The nanobody covers a largely helical face of the DUF7344 domain-containing protein from Haloarcula sp. Atlit-7R, a hydrophobic patch rimmed by charged side chains and flanking loops. Structures and outcomes alike are computed, not measured, with each effect inferred from how the modelled interfaces compare.

Target sequence: MTNRSAFPELSDTEYHSLLSSKRRRATLVALADQEHPVDLTDLAVAVGAHETNTPASEVAVDDLVVLSLHHHHLPKMNDLGVLDYDPKTKRVR

Starting nanobody: QVQLQESGGGLVQAGGSLRLSCAASGSVSSRYFMTWYRQAPGKQREWVATMLTSDLKEYASSVEGRFTLSRDNAKNTVYLQMNSLKPEDTAVYYCNLFQRRDFYWGQGTQVTVSS

Structure prediction before any mutation:
Amino acid sequence: MTNRSAFPELSDTEYHSLLSSKRRRATLVALADQEHPVDLTDLAVAVGAHETNTPASEVAVDDLVVLSLHHHHLPKMNDLGVLDYDPKTKRVR
Amino acid sequence: QVQLQESGGGLVQAGGSLRLSCAASGSVSSRYFMTWYRQAPGKQREWVATMLTSDLKEYASSVEGRFTLSRDNAKNTVYLQMNSLKPEDTAVYYCNLFQRRDFYWGQGTQVTVSS
């Protein structure tokens, strides 16, 4: 089993790229307060709640948030090694 | 493995100030993200503030302008300066650290603001 401490740390460029998106920053914060693995839909609600300073119970699923997470942000974060995203099951580990 | 220890909580009158500390020990990365949460009895845990970098900090609207994050990299410690405290700030404050795909939680420190 690969030891997580053996993954290379992000380069300066990768680090700034990760954090350049408000949505990716919101995703990192939202993931801290979720039970893992997290379904894409639940994550999208949590991300939307964080971005709007609204309790998650009051936030409806926003299709634009879901689409951007599924097609852009989660694949990028997975490639950077900061999370595991399976696009077939739509779960973040 | 990382351990987190919150400190600096206590009893303070409304309008007062406290400084919370979250000290990380163990295998701490040079690149970690630190978040403060709080939870009052019978309520959901609430996001308070996140330090993403020394220059990139985010605050909940309920605390913006009153709470300030700072960091001491030599001590792997993040501080939450809490000014103009209100009774509604009463809660157990928890720090969370994210590094290398992992989240770590502290045990919490009680903040009580009396009117």
């Amino acid at each position: 089993m690969t030891n997580r401490s053996a993954f290379p740390e992000l380069s300066d460029t990768e680090y700034h790229s990760l954090l350049s998106s408000k949505r990716r920053r919101a995703t990192l914060v939202a993931l801290a307060d979720q039970e893992h693995p997290v379904d894409l839909t639940d994550l999208a609600v949590a991300v939307g709640a964080h971005e709007t300073n609204t309790p998650a119970s009051e936030v409806a699923v926003d299709d634009l948030v879901v689409l951007s997470l599924h097609h852009h942000h989660l694949p990028k974060m997975n490639d950077l090694g900061v999370l595991d995203y399976d696009p077939k099951t739509k779960r973040v580990r | 493995q990382v351990q987190l220890q919150e400190s600096g909580g206590g009893l303070v009158q409304a309008g007062g100030s406290l400084r919370l500390s979250c000290a990380a020990s163990g295998s701490v990365s040079s690149r970690y993200f630190m978040t403060w949460y709080r939870q009052a009895p019978g309520k959901q845990r609430e996001w308070v503030a996140t330090m993403l970098t020394s220059d990139l900090k985010e605050y909940a609207s309920s605390v913006e302008g009153r709470f300030t994050l700072s960091r001491d990299n030599a001590k792997n410690t993040v501080y939450l300066q809490m000014n103009s405290l209100k009774p509604e700030d009463t809660a157990v404050y928890y720090c969370n650290l994210f590094q290398r795909r992992d989240f770590y939680w502290g045990q919490g420190t009680q903040v009580t603001v009396s009117s």

Numbering runs sequentially along each chain, not by an antibody scheme. The starting design is the current lead until a candidate outperforms it.

The first candidate, S to T at position 29 with F to Y at position 33, is far inferior by the score. In CDR1, position 29 has no stable contact, while F33 lies against the target's Y15, L19 and L28. A hydroxyl may suit that greasy site poorly, but the candidate cannot be placed reliably and neither substitution is isolated.

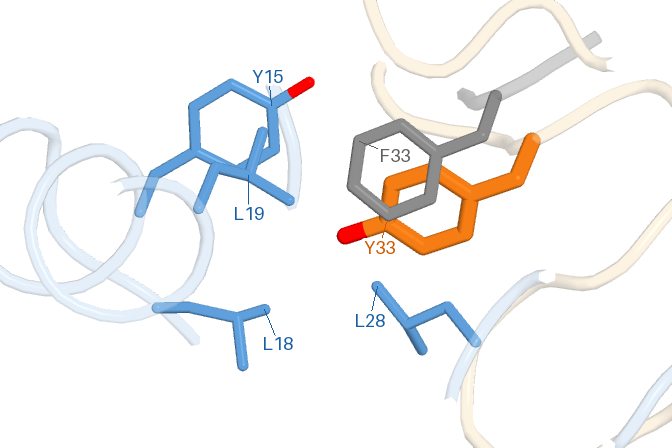
F to Y at position 33 near target Y15, L19 and L28, with the old side chain gray, the new one orange and the target blue. Dashes in these pictures mark polar contacts in a single prediction; a bond that most other predictions lack is treated as absent in the text.

Combining F to S at position 33, R to V at position 100 and R to L at position 101 is predicted to be very damaging. The binder's R100 only grazes the target, but R101 in CDR3 touches target F7, G81 and V82 and pairs with D84. Losing that charge and the ring at position 33 plausibly explains why no dependable pose emerges.

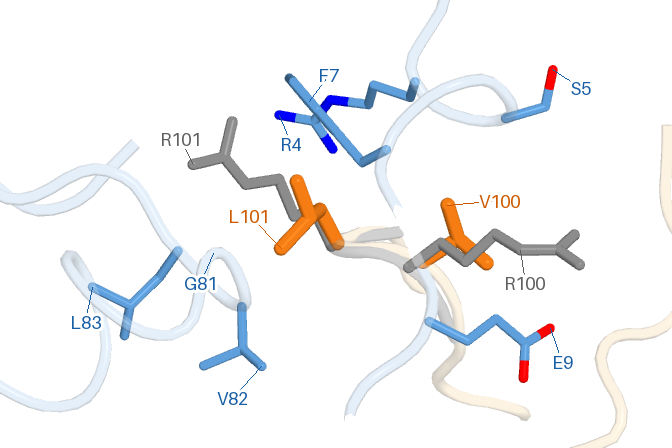
R to L at position 101 and R to V at position 100, laid onto the earlier pose near target F7, E9 and V82.

D to Q at position 102 is predicted to be tolerated, and the lead stands. The aspartate has no lasting contact and the glutamine merely brushes target S5, so this site seems peripheral.

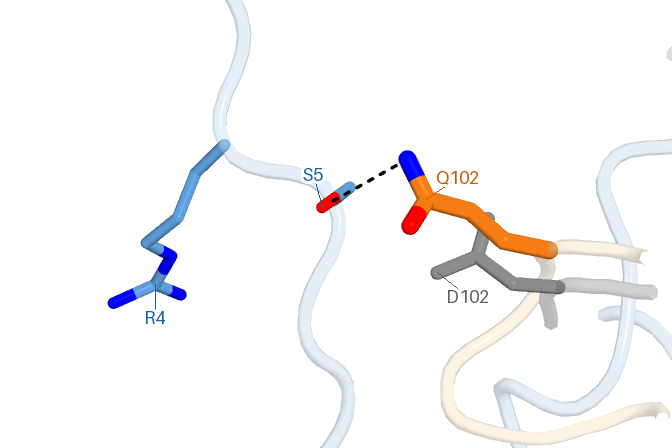
D to Q at position 102, beside target R4 and S5.

R to G at position 31 is expected to hurt. The arginine forms a salt bridge with target D12, hydrogen-bonds to the L10 backbone and rests on Y15. Glycine has no side chain to do any of this, and the pose becomes uncertain.

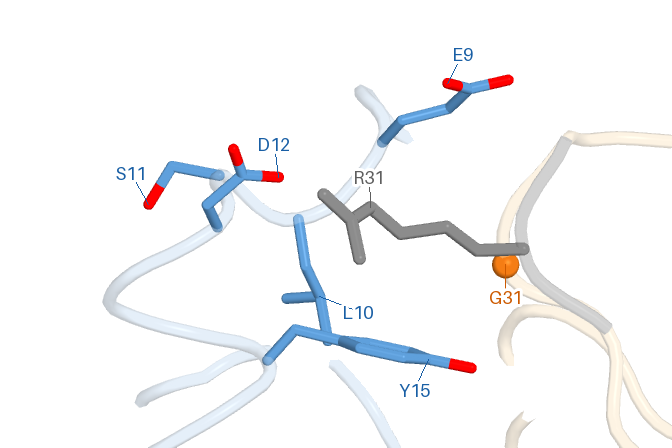
R to G at position 31, near target L10, D12 and Y15.

L to E at position 56 is superior by the score and gives a new lead. The CDR2 leucine lies along target R25, whereas the glutamate holds no consistent contact in this model. The binder's F33 trades target Y15 for R25 and V29, and its R101 loses the bridge to D84. An acid near R25 may be favorable, but the contacts do not clearly explain the gain.

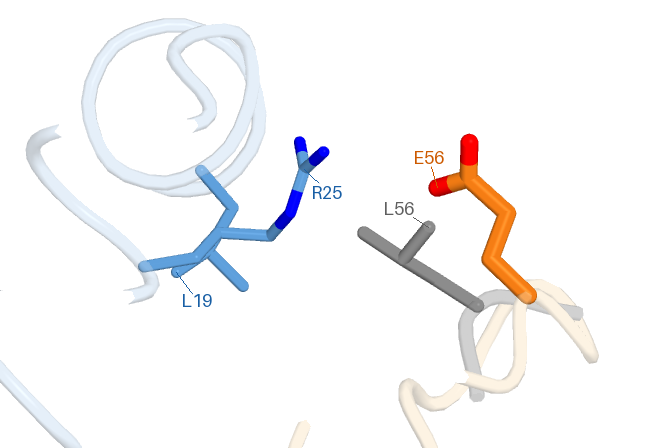
L to E at position 56, near target L19 and R25.

R to H at position 31 with L to F at position 52 is predicted to strengthen binding greatly, and both are carried forward. Histidine gives up the salt bridges to target E9 and D12, but hydrogen-bonds to D12 and keeps L10 and Y15. Phenylalanine retains target L19 and R25, adds V29 and makes a backbone hydrogen bond to Y15. Its larger ring may fill ground that the binder's F33 now vacates, though the credit cannot be divided.

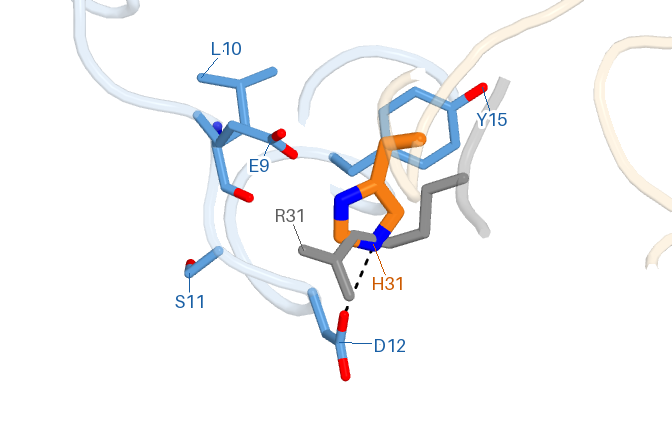
R to H at position 31, near target E9, D12 and Y15.

Y to K at position 32, F to Y at position 52 and R to D at position 101 together are expected to hurt badly. In the current lead, Y32 and F52 both hydrogen-bond through their backbones to target Y15. The candidate has no trustworthy pose, but an acid facing target D84 and a hydroxyl near L19 and V29 are reasonable suspects.

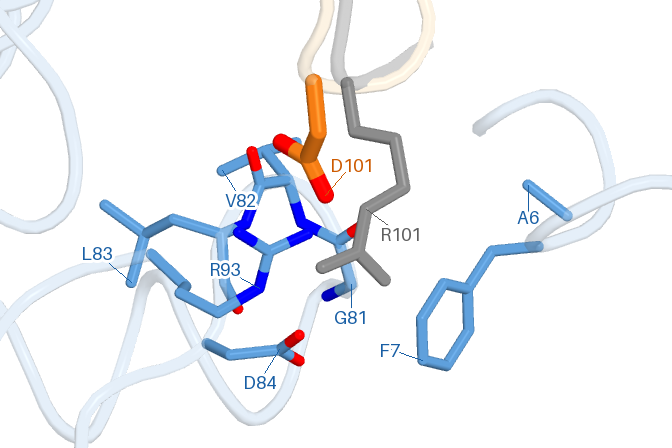
R to D at position 101, laid onto the earlier pose near target F7, V82 and D84.

F to I at position 33, made alone, is much inferior by the score. Contact moves from target L28 to L19, and the binder's Y32 and F52 both lose their hydrogen bonds to Y15. In this background, the branched side chain seems to unsettle its neighbors.

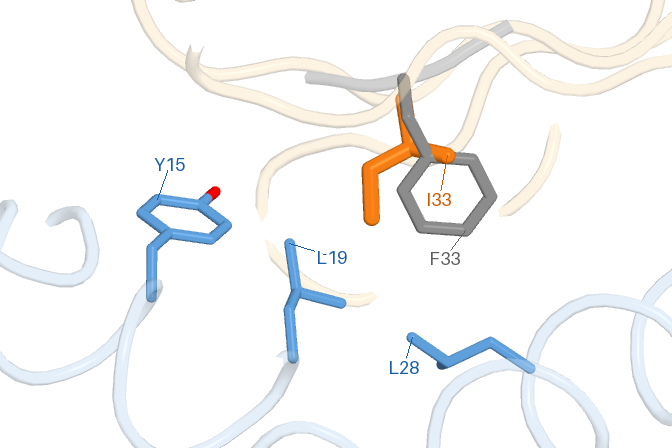
F to I at position 33, among target Y15, L19 and L28.

With E to D at position 56, F to Y at position 98 and R to L at position 101, binding is predicted to weaken sharply. In the current lead, E56 is now modelled bridging to target R25, and F98 lies against L28 and V82. A shorter acid, an added hydroxyl or the lost pairing with target D84 could each matter, and no reliable pose is found to distinguish them.

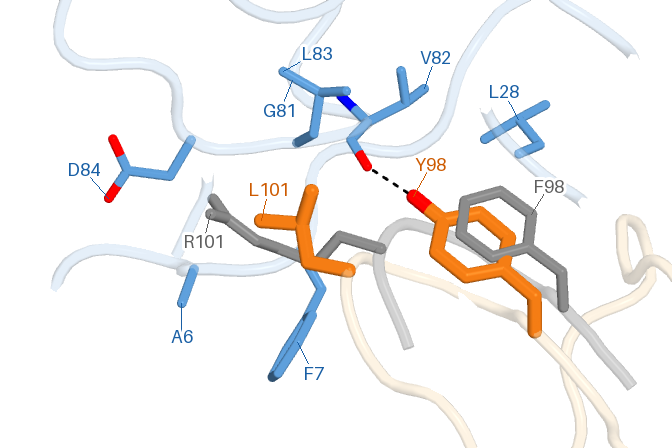
R to L at position 101 and F to Y at position 98, near target L28, V82 and D84.

S to N at position 30 with T to L at position 53 is predicted to be damaging. Leucine meets target Y15 and L19 more fully than threonine does, but asparagine drops the serine's hydrogen bond to target E9, and the binder's R100 also leaves E9. The extra hydrophobic contact apparently fails to compensate.

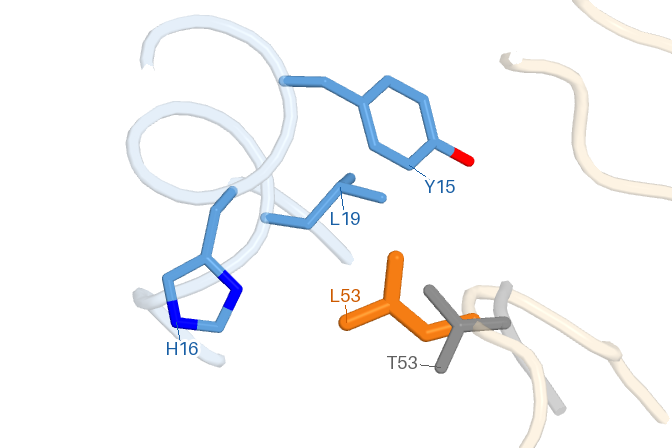
T to L at position 53, near target Y15, H16 and L19.

A candidate with S to D at position 30, Y to N at position 32 and F to A at position 33 is far inferior by the score. The hydrogen bond from position 30 to target E9 goes, perhaps through charge repulsion, and the smaller side chains only skim Y15 and L19. The binder shifts, and its framework Y37 loses a hydrogen bond to the target's V29 backbone.

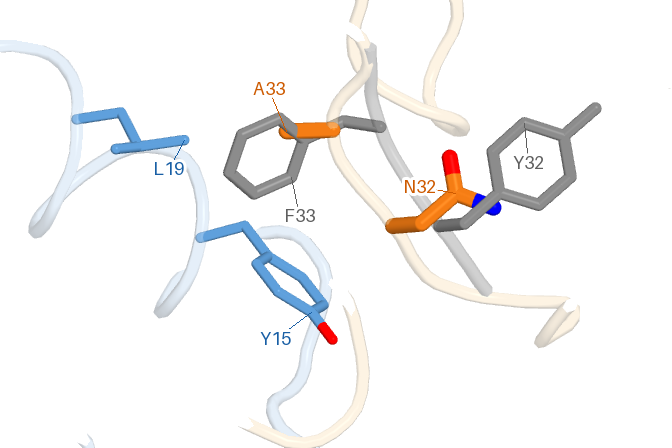
F to A at position 33 and Y to N at position 32 near target Y15 and L19, with the old binder laid onto the new pose.

F to I at position 33, R to S at position 101 and F to V at position 103 are jointly predicted to be highly damaging. The binder's F103 covers target L31 and A32, so shrinking it along with R101 probably removes much of the CDR3 footing. The placement is too uncertain to say more.

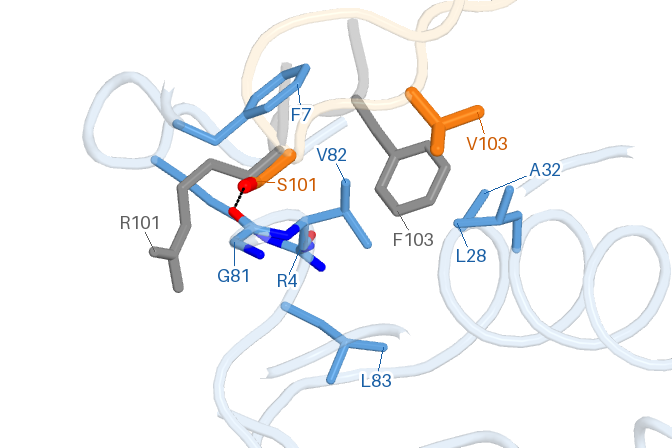
R to S at position 101 and F to V at position 103, near target F7, A32 and V82.

F to Y at position 33, T to Y at position 53 and F to L at position 103 are expected to hurt severely. The binder adopts a different pose, with its Y33 hydrogen-bonding to the target's L10 to D12 stretch and its Y53 just reaching D12. Position 103 leaves target L31 and A32, so the new polar contacts seem a poor exchange for the original fit.

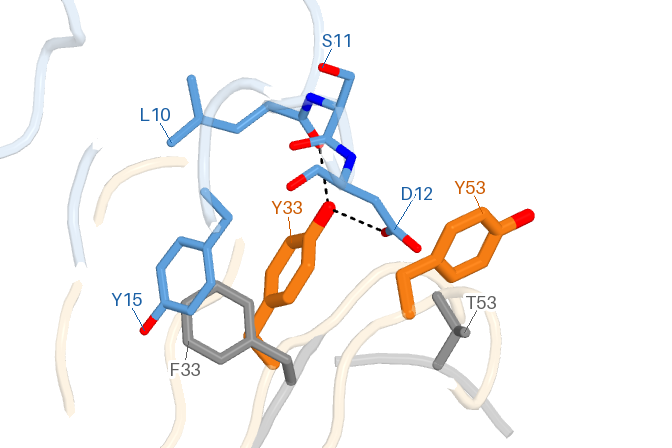
F to Y at position 33 and T to Y at position 53 near target D12 and Y15, with the old binder laid onto the new pose.

F to I at position 33, S to E at position 54 and E to L at position 56 are together predicted to be advantageous, and this becomes the current lead. Isoleucine lightly touches target Y15, L19 and L28, position 54 stays out of contact, and leucine lies along R25 without the salt bridge. These contacts do not explain the gain. Since the isoleucine alone fared badly, its effect appears to depend on the accompanying substitutions.

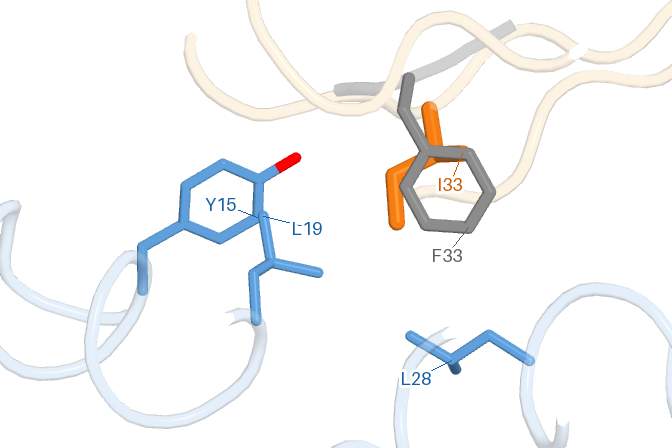
F to I at position 33, beside target Y15, L19 and L28.

H to K at position 31 with I to V at position 33 is about level by the score and is not kept. Lysine bridges to target D12, hydrogen-bonds to the L10 backbone and preserves contact with Y15, much as arginine did. Valine only grazes Y15, suggesting that position 33 now bears little load.

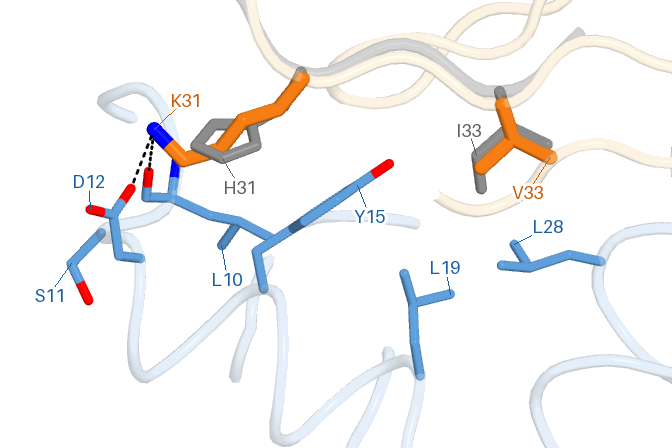
H to K at position 31 and I to V at position 33, near target D12, Y15 and L28.

S to G at position 29 is predicted to be neutral, leaving the lead unchanged. The serine's hydrogen bond to target E9, present in the current lead, is lost, but the backbone of the binder's S30 makes one instead and may compensate.

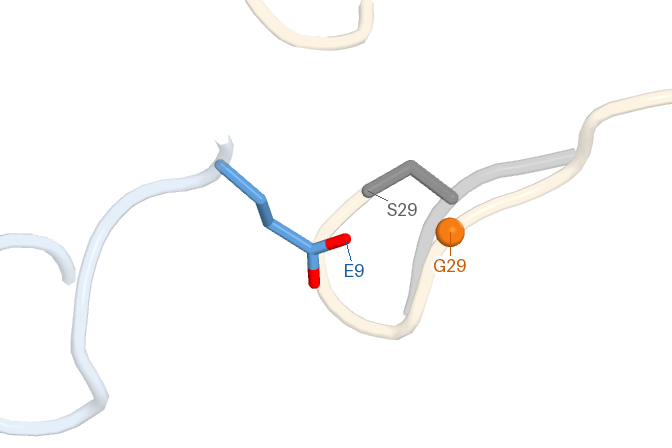
S to G at position 29, beside target E9.

T to N at position 50 with F to S at position 98 is predicted to weaken binding. Threonine sits against target V29 and phenylalanine against L28 and V82, whereas their polar replacements make only glancing contacts. The likely cost is poorer cover of the hydrophobic patch.

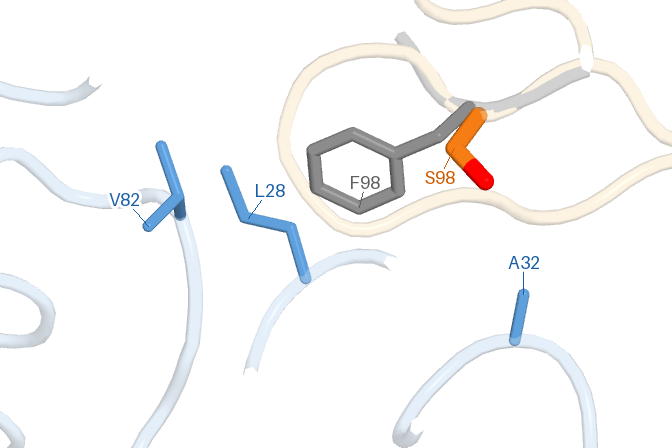
F to S at position 98, near target L28, A32 and V82.

I to N at position 33, N to Q at position 96 and R to E at position 101 give a candidate far inferior by the score. Asparagine stays marginal, and glutamine reaches target A32 while the binder's Y37 loses it. Glutamate pairs with target R4 but abandons F7, G81 and D84, so the new salt bridge seems not to replace what the arginine provided.

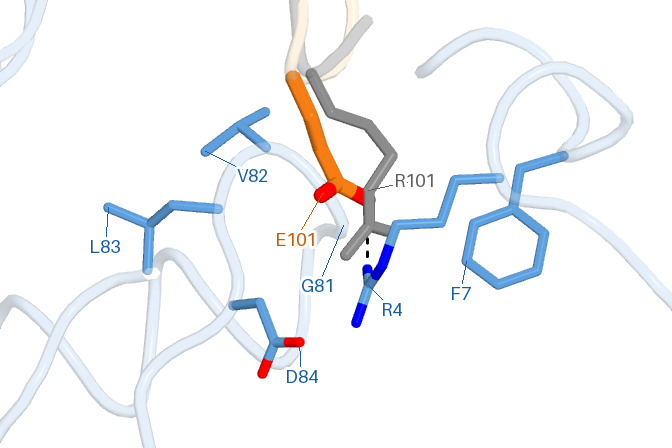
R to E at position 101, near target R4, F7 and D84.

The best design overall carries R to H at position 31, F to I at position 33, L to F at position 52 and S to E at position 54, with position 56 back to leucine. It is far superior to the start by the score, and its interface is modelled with confidence.

Final nanobody: QVQLQESGGGLVQAGGSLRLSCAASGSVSSHYIMTWYRQAPGKQREWVATMFTEDLKEYASSVEGRFTLSRDNAKNTVYLQMNSLKPEDTAVYYCNLFQRRDFYWGQGTQVTVSS

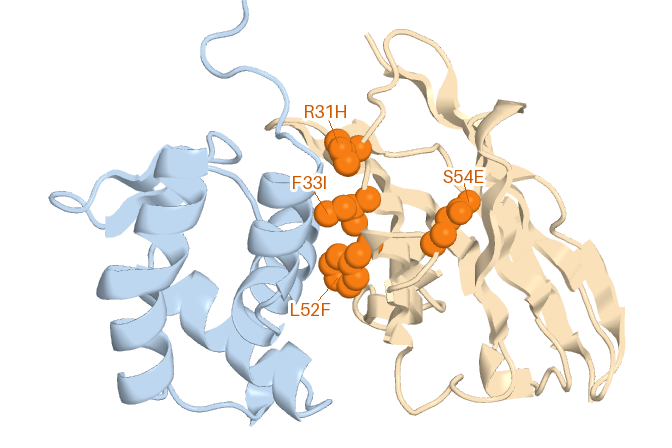
The final complex, with the target pale blue, the binder pale orange and the side chains that differ from the start as orange spheres.

The predictions favor a binder that covers the target's hydrophobic center with phenylalanines: position 52 over L19 and V29, position 98 over L28 and V82, and position 103 over L31 and A32. At the rim, they favor a hydrogen-bond donor at position 31 that reaches target D12 and Y15, a polar contact to E9, and arginine at position 101 facing D84, although that arginine is only ever replaced alongside other substitutions. The binder's Y37, R45, W47 and E58 are never varied, but hold the target's V29, D33, H50 and R25 in the models.

Binder positions 29 and 102 look permissive, while the preferred residues at 33 and 56 seem to depend on context. The predictions argue against glycine at position 31, polar residues at position 33, an acid at position 101, and shrinking the phenylalanines at 52, 98 and 103 or giving them a hydroxyl, with most of this evidence coming from combined substitutions.